# Fitting a minibinder to an M67 family metallopeptidase

A tyrosine sits in a surface loop of this target, an M67 family metallopeptidase from a Rhodospirillaceae bacterium. Next to it is a glutamate, and nearby runs a helix carrying arginines. An 80-residue minibinder meets this site with two helices and the loop between them.

Target sequence: MPADQRTAIAAHVEADYPSEACGLLLGQRRNDRVLISQAVASANVSDQPHHRFEIDPVLRLRLQKAAREGGAAILGHYHSHPNGAARPSATDRAGIYEPDLVWLIAAVKDGSLLEIAAYTPWADGDGFDEVELSENLGTTK

Starting binder: NEVKMKLIIKGNIATLKAEVKSKEQAGEALDIAQTILYVLKMKYPGITKKLFARLMRMIEEEAKKSIKTGIFLVKLPLKQ

A model of the two together, with the target as the first chain:
């Protein structure tokens, strides 16, 4: 993931504290790797934004259309945990509706980003495996 | 030019209907219907993970058929 996109995620999740921030991850799948090229911030449209995230359906539609027209694919999403834990919650596990998507979880505490961790859901949607998140310093890969 | 998707909810069934005049409009109908399903998931707790996966497949299949039939029409149960 490019460093400027990590910085954009950090700014977003810190600005939305103590609400959960969320957004979509764009890029491409390449063999057994997910190459994130862009993070796109979303409004959190959940009616419980301190404890849940929901991606804005207008943003999702726009990005799906762009992907179909040759743009970068939607690879997954990110959201923040204002309790400072970069681990999936019970609510996150209950929300695995698309097991093919990558999840980034940003731990935020006292308005500051502590860490970002990456997860892939199990095929049955009952849990997650943590995966390596690599920073790209403006070069491919 | 653009796809006009009609949504009617009666009881536990959401009906989505659109005319599809091209492959491009079938793709747009797919995008709109999937987005509607995400909204319905937020509002209807009867849409479990298993039902959601089935509804997603129904939408995908109907979009493919619509290229030949000219009509996107799907009935989505909101609970099992």
């Amino acid at each position: 993931m490019p460093a400027d996109q990590r910085t954009a995620i950090a700014a977003h999740v810190e600005a939305d504290y103590p609400s959960e921030a969320c957004g979509l991850l764009l890029g491409q799948r390449r063999n057994d790797r997910v190459l994130i090229s862009q993070a796109v911030a979303s409004a959190n449209v959940s009616d419980q934004p301190h404890h849940r995230f929901e991606i804005d359906p207008v943003l999702r539609l726009r990005l799906q259309k762009a992907a179909r027209e040759g743009g970068a694919a939607i690879l997954g999403h990110y959201h923040s945990h204002p309790n400072g834990a970069a681990r999936p919650s019970a609510t996150d596990r209950a929300g695995i509706y698309e097991p093919d998507l990558v999840w980034l979880i940003a731990a935020v505490k006292d308005g500051s980003l502590l860490e970002i961790a990456a997860y892939t859901p199990w095929a049955d949607g009952d849990g997650f495996d943590e995966v390596e998140l690599s920073e790209n310093l403006g070069t491919t890969k | 030019n653009e796809v006009k998707m009609k949504l009617i909810i009666k009881g536990n069934i959401a009906t989505l209907k659109a005319e599809v005049k091209s492959k491009e409009q079938a793709g747009e109908a797919l995008d709109i219907a999937q987005t509607i399903l995400y909204v319905l998931k937020m509002k209807y707790p009867g849409i479990t993970k298993k039902l959601f996966a089935r509804l997603m497949r129904m939408i995908e299949e109907e979009a493919k058929k619509s290229i030949k039939t000219g009509i996107f029409l799907v009935k989505l149960p909101l609970k099992q």

All structures and effects of mutations here are inferred from computation, not measured. Each variant mutates the binder and is compared with the template, the best design so far.

## Tyr38 to Arg, Met42 to His

Could these first-helix mutations weaken the interaction? Unlikely; they are predicted to strengthen it greatly, and this variant becomes the template. Tyr38 hydrogen-bonds to the target's Arg60 and Glu98. Arg38 instead forms a salt bridge with Glu98, plausibly outweighing its closeness to the like-charged Arg60. His42 rests against target Glu54 as methionine does, and binder Phe52 gains contact with Glu98. Neither mutation can be credited alone.

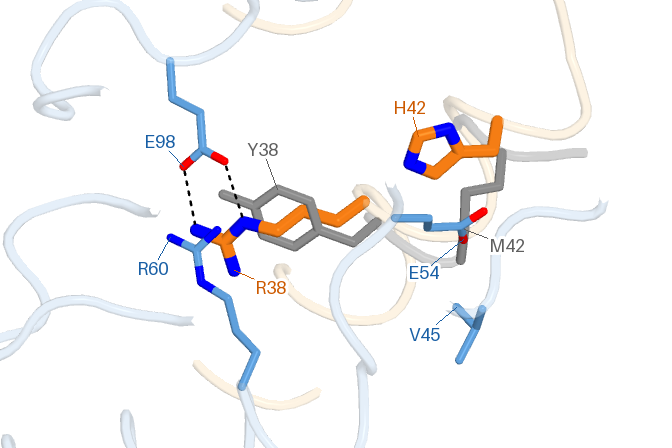
Tyr38 to Arg and Met42 to His near target Glu54, Arg60 and Glu98, with old side chains gray, new ones orange and target residues blue. Dashes in these pictures mark polar contacts in a single prediction; only those that persist from model to model count as bonds in the text.

## Ile47 to Phe

Does this loop mutation favour binding or disfavour it? The prediction disfavours it. Either residue hydrogen-bonds to target Tyr97 through its backbone, and binder Thr35 even gains a hydrogen bond to target Gln64, so the contacts leave the drop unexplained.

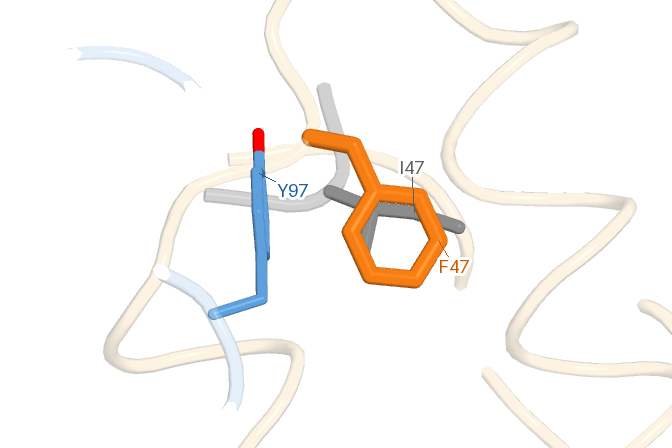
Ile47 to Phe beside target Tyr97.

## Glu28 to Pro, Lys49 to His

Is this pair beneficial, detrimental or neutral? Detrimental, as modelled. Lys49, on the second helix, hydrogen-bonds to the backbone of target Arg93 and Gly125 while lying against Ala94, Ile96 and Tyr97. The shorter histidine keeps only Tyr97 and finds the backbone of Asp124. Proline removes the first helix's salt bridge from Glu28 to target Lys65, so either mutation could be responsible.

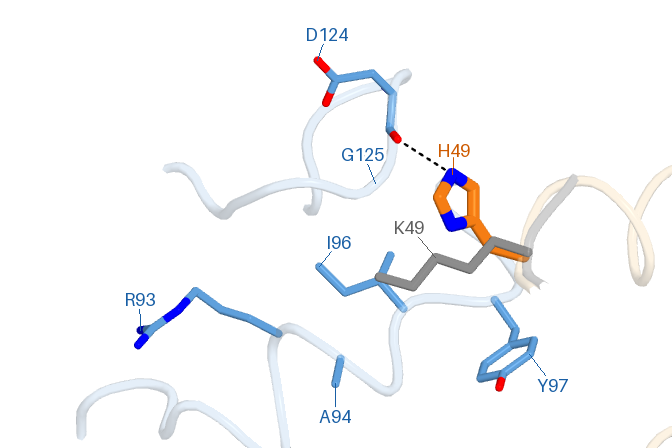
Lys49 to His among target Arg93, Tyr97, Asp124 and Gly125.

## Leu30 to Ile, Lys41 to Arg

Would this variant bind better or worse than the template? Better, by prediction, and both mutations are carried forward. On the first helix, residue 30 still only grazes target Arg68, and residue 41 still leans on target Tyr97. Arginine's flat, charged tip may suit the aromatic ring, but the contacts do not say which mutation helps.

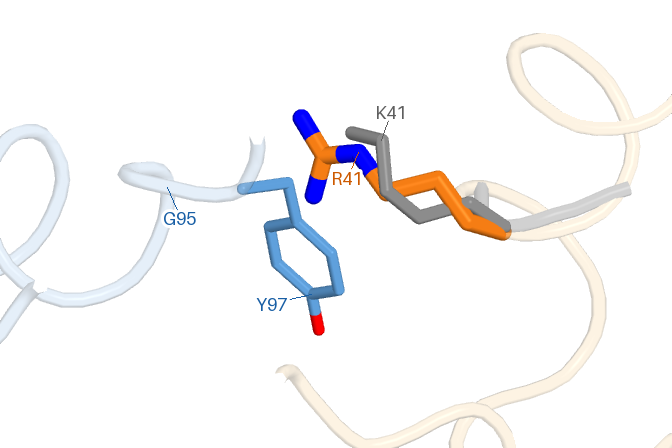
Lys41 to Arg near target Gly95 and Tyr97.

## Arg38 to Gln, Lys49 to Arg

Would you expect these mutations to loosen the binder's hold? Yes, the modelled hold loosens. Gln38 reduces the salt bridge with target Glu98 to a hydrogen bond. Arg49 keeps lysine's backbone partners and adds a hydrogen bond to target Ile96, but leaves Ala94 and Tyr97. Either loss may matter.

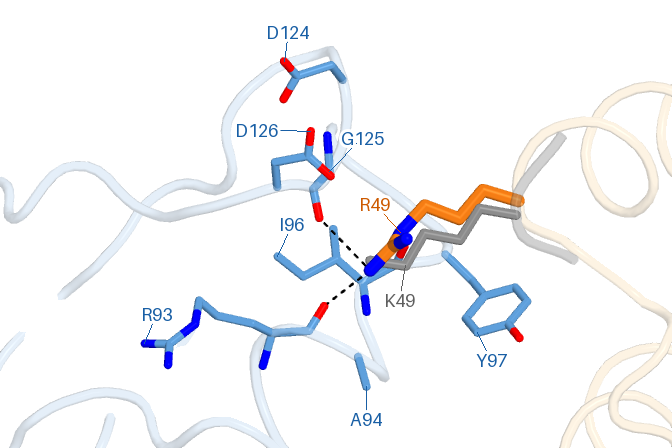
Lys49 to Arg among target Arg93, Ile96, Tyr97 and Gly125.

## Phe52 to Leu

After this second-helix mutation, how well does the binder bind? Far less well, the prediction suggests. Phe52 lies against target Tyr97 and Glu98, whereas leucine yields no reliable model of the complex. The broad aromatic ring probably supports this loop in a way the smaller side chain cannot.

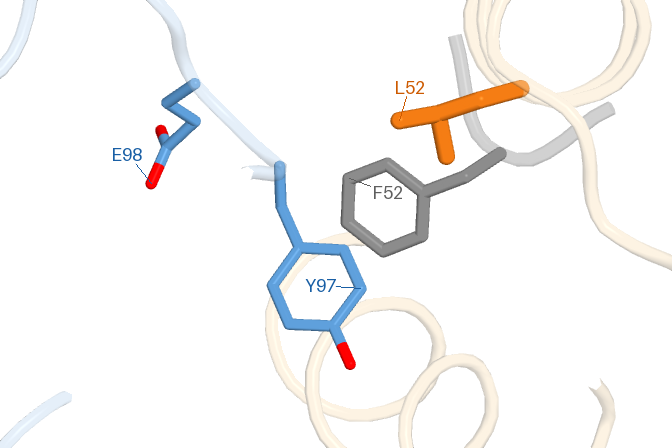
Phe52 to Leu beside target Tyr97 and Glu98.

## Gly27 to Glu, Lys49 to Val

Could this pair weaken the interaction? Yes, it is predicted to. On the first helix, Glu27 trades glycine's backbone hydrogen bond to target Arg68 for simple contact. Val49 touches only target Tyr97, and its short, nonpolar side chain cannot replace lysine's hydrogen bonds. That is a plausible cause, though the two effects are not separated.

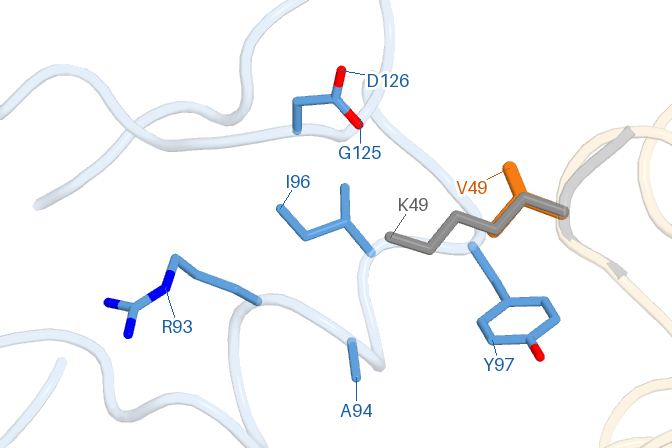
Lys49 to Val near target Arg93, Tyr97 and Gly125.

## Ile47 to Met, Lys49 to Glu

Do these mutations favour binding or disfavour it? They strongly disfavour it in the prediction, which cannot place the binder with confidence. The template's contacts from both positions to target Tyr97 are therefore in doubt. Glutamate likely suits the backbone oxygens around Lys49 poorly, though methionine may contribute too.

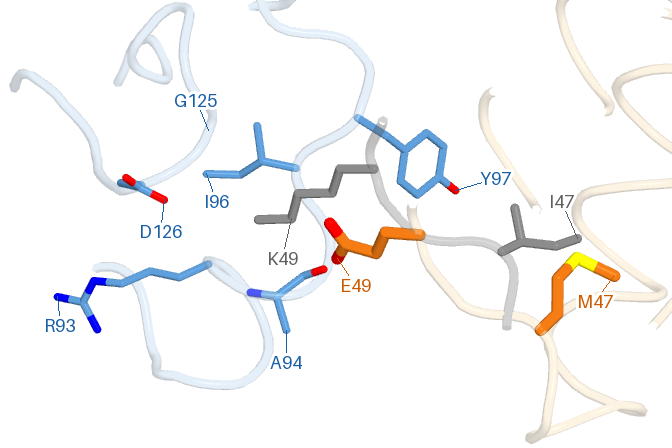
Lys49 to Glu and Ile47 to Met near target Arg93, Tyr97 and Gly125.

## Ile32 to Arg, Arg41 to Lys

Is this combination beneficial, detrimental or neutral? It is computed to be detrimental. On the first helix, residue 32 still touches target Leu61 and residue 41 still touches Tyr97. A charge beside leucine may fit poorly, or the return to lysine may undo an earlier gain; the contacts cannot decide.

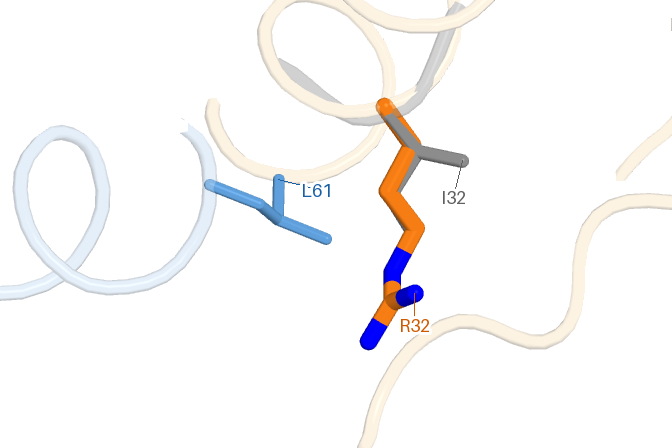
Ile32 to Arg beside target Leu61.

## Arg38 to Pro, Lys49 to Tyr

Is this variant a better or worse binder than the template? Much worse in prediction, with no dependable bound arrangement. Proline cannot make Arg38's salt bridge to target Glu98 and may distort the helix. Tyrosine, meanwhile, puts a bulky ring where lysine reaches the target's backbone.

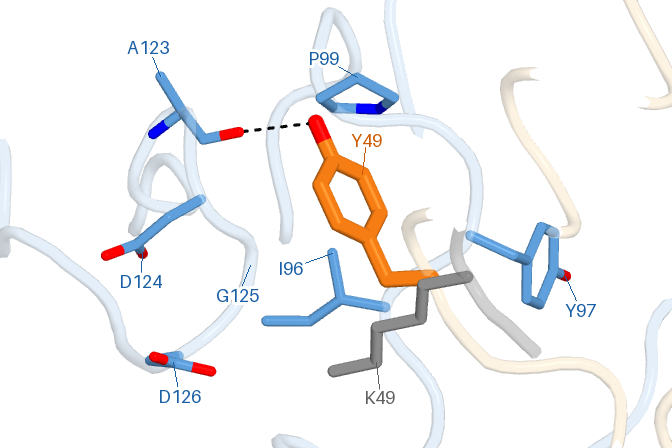
Lys49 to Tyr near target Ile96, Tyr97 and Gly125.

## Lys49 to Ile

Would you expect this mutation to loosen the hold? Yes, the predicted hold is looser. Isoleucine nestles against target Ile96, Tyr97 and Pro99 but loses the hydrogen bonds to Arg93 and Gly125. With position 49 changed alone, we can infer that nonpolar contact does not replace lysine's long reach and charged tip.

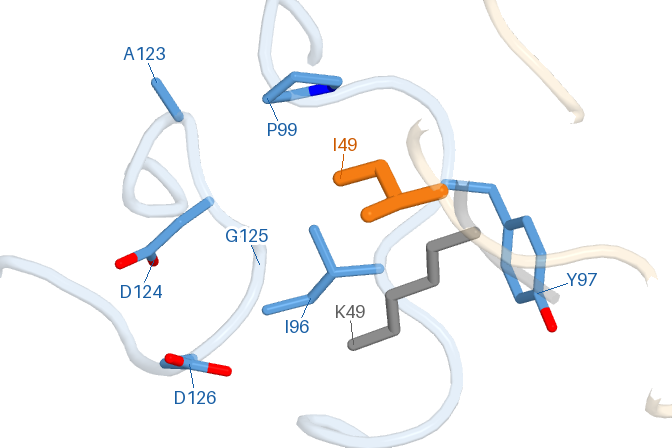
Lys49 to Ile among target Ile96, Tyr97, Pro99 and Gly125.

## Asp31 to Glu, Thr35 to Gln

With these first-helix mutations, how well does the binder bind? Less well, as modelled. Glu31 keeps the salt bridge to target Arg68, and Gln35 extends beyond target Pro57 to Leu61 and a hydrogen bond with Arg60. Yet binder Gly27 loses its bond to Arg68, and Ile32 leaves Leu61. The longer side chains may nudge the helices apart.

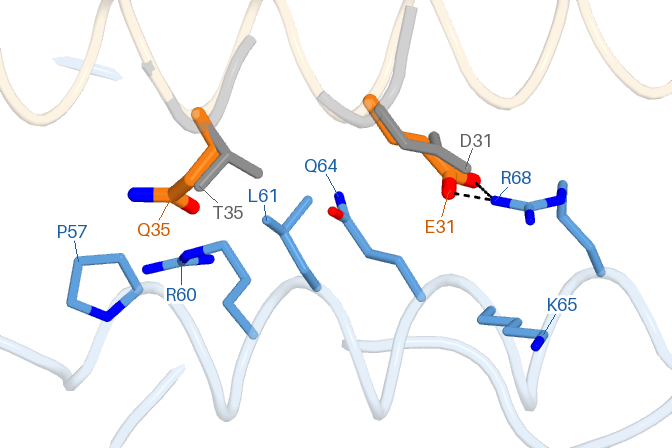
Asp31 to Glu and Thr35 to Gln facing target Pro57, Arg60, Leu61 and Arg68.

## Gly27 to Ala

Could this mutation weaken the interaction? Unlikely; it is predicted to strengthen it, and Ala27 joins the template. The backbone hydrogen bond to target Arg68 disappears, as does binder Ile32's contact with Leu61. However, binder Glu28 settles against Arg68, while Thr35 gains contact with target Arg60 and a hydrogen bond to Gln64. Alanine may steady the helix and seat it better.

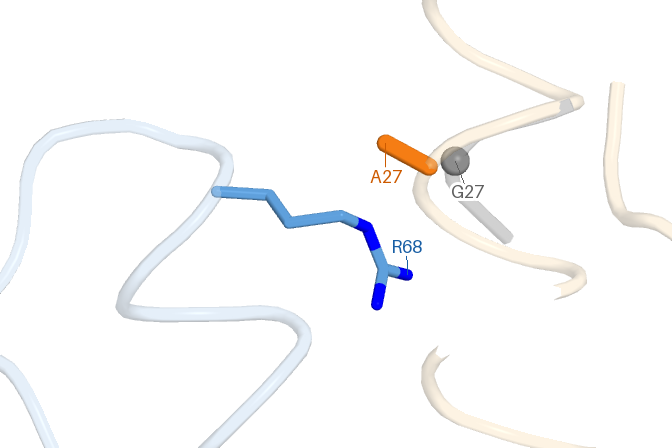
Gly27 to Ala beside target Arg68.

## Asp31 to Asn

Does this mutation favour binding or disfavour it? It heavily disfavours predicted binding. Asparagine still touches target Gln64 but loses the salt bridge to Arg68, and binder Thr35 parts from target Arg60, Leu61 and Gln64. Since the two side chains are similar in size, the negative charge probably anchors this stretch of helix.

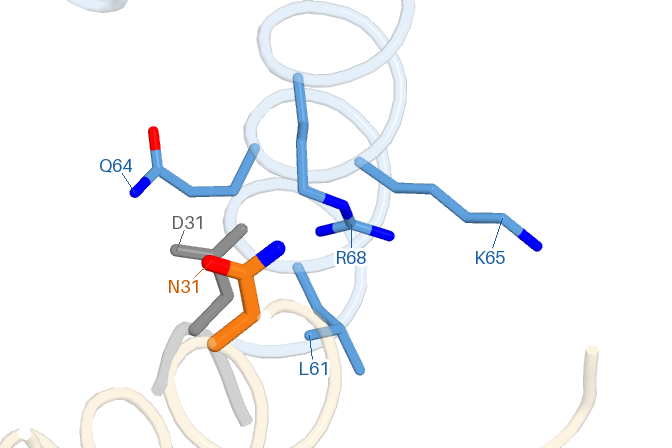
Asp31 to Asn near target Leu61, Gln64 and Arg68.

## Glu28 to Ile, Arg41 to Leu

Is this pair beneficial, detrimental or neutral? The prediction is detrimental. Ile28 only brushes target Arg68, where glutamate makes fuller contact, and binder Thr35 leaves Arg60. Leu41 still meets target Tyr97, but without arginine's charge. Either switch to a nonpolar side chain could be the cost.

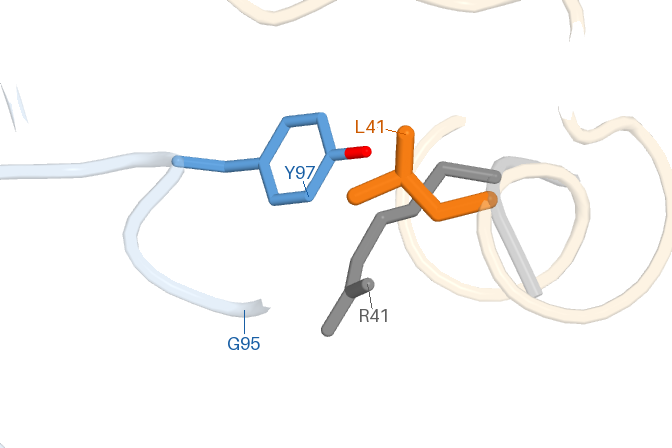
Arg41 to Leu near target Gly95 and Tyr97.

## Glu28 to Asp, Arg38 to Met

Would this variant bind better or worse than the template? Far worse, by prediction. Asp28 gains salt bridges to target Lys65 and Arg68. Met38 stays against target Arg60 and Glu98 but cannot pair with the acid, and binder Thr35 loses Arg60, Leu61 and Gln64. The new bridges seemingly fail to repay these losses.

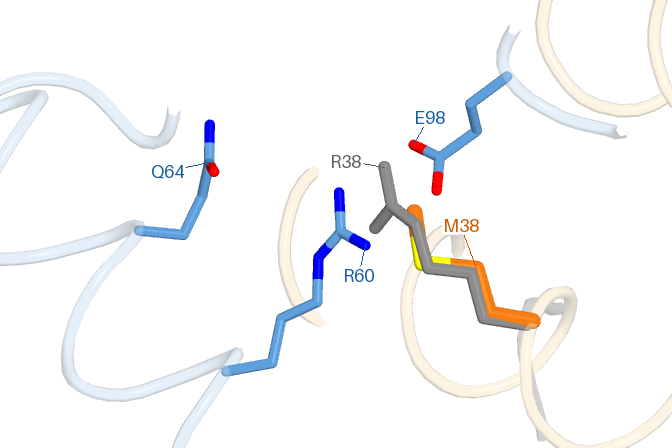
Arg38 to Met among target Arg60, Gln64 and Glu98.

## Met56 to Leu

Would you expect this second-helix mutation to loosen the hold? Yes, the computed hold loosens sharply. Met56 only skims target Glu98, and leucine makes no consistent contact. That small difference hardly explains the drop. Contacts also shift along the first helix, so methionine may help position the binder's helices.

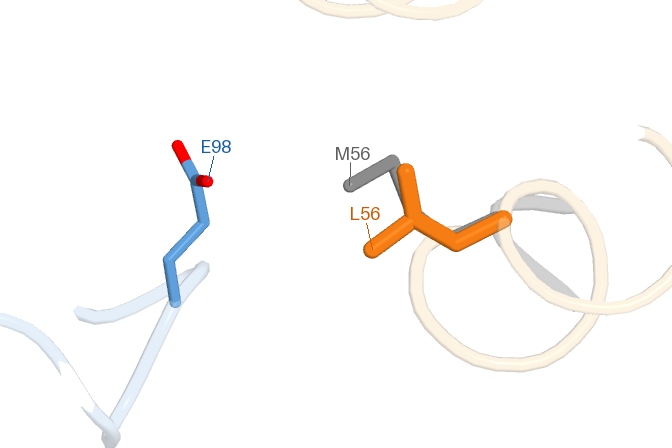
Met56 to Leu near target Glu98.

## What this target wants

The best design carries Ala27, Ile30, Arg38, Arg41 and His42. Its interface is confidently modelled, and it is predicted to bind far better than the starting binder.

Final binder: NEVKMKLIIKGNIATLKAEVKSKEQAAEAIDIAQTILRVLRHKYPGITKKLFARLMRMIEEEAKKSIKTGIFLVKLPLKQ

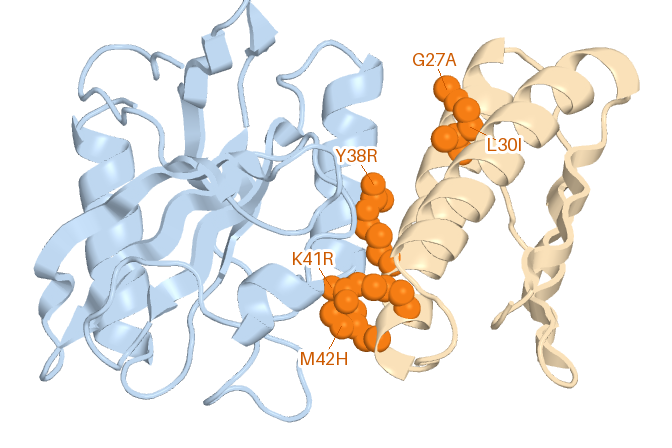
The final complex, with the target pale blue, the binder pale orange and side chains that differ from the start as orange spheres.

Around the target's Tyr97 loop, the predictions favour a binder with aromatic Phe52, Ile47 offering its backbone, and Lys49 reaching the backbone of target Arg93 and Gly125. They also favour Arg38 opposite target Glu98 and Arg41 against Tyr97, although neither was changed alone. Along the target's helix, they favour negatively charged Asp31 facing Arg68, compact Thr35 near Pro57 and Gln64, and alanine over glycine at 27.

The predictions argue against neutralising Asp31, shrinking Phe52, putting phenylalanine at 47 or swapping Met56 for leucine. Every variant that replaces Lys49 or Arg38 also fares worse, even when it makes new contacts.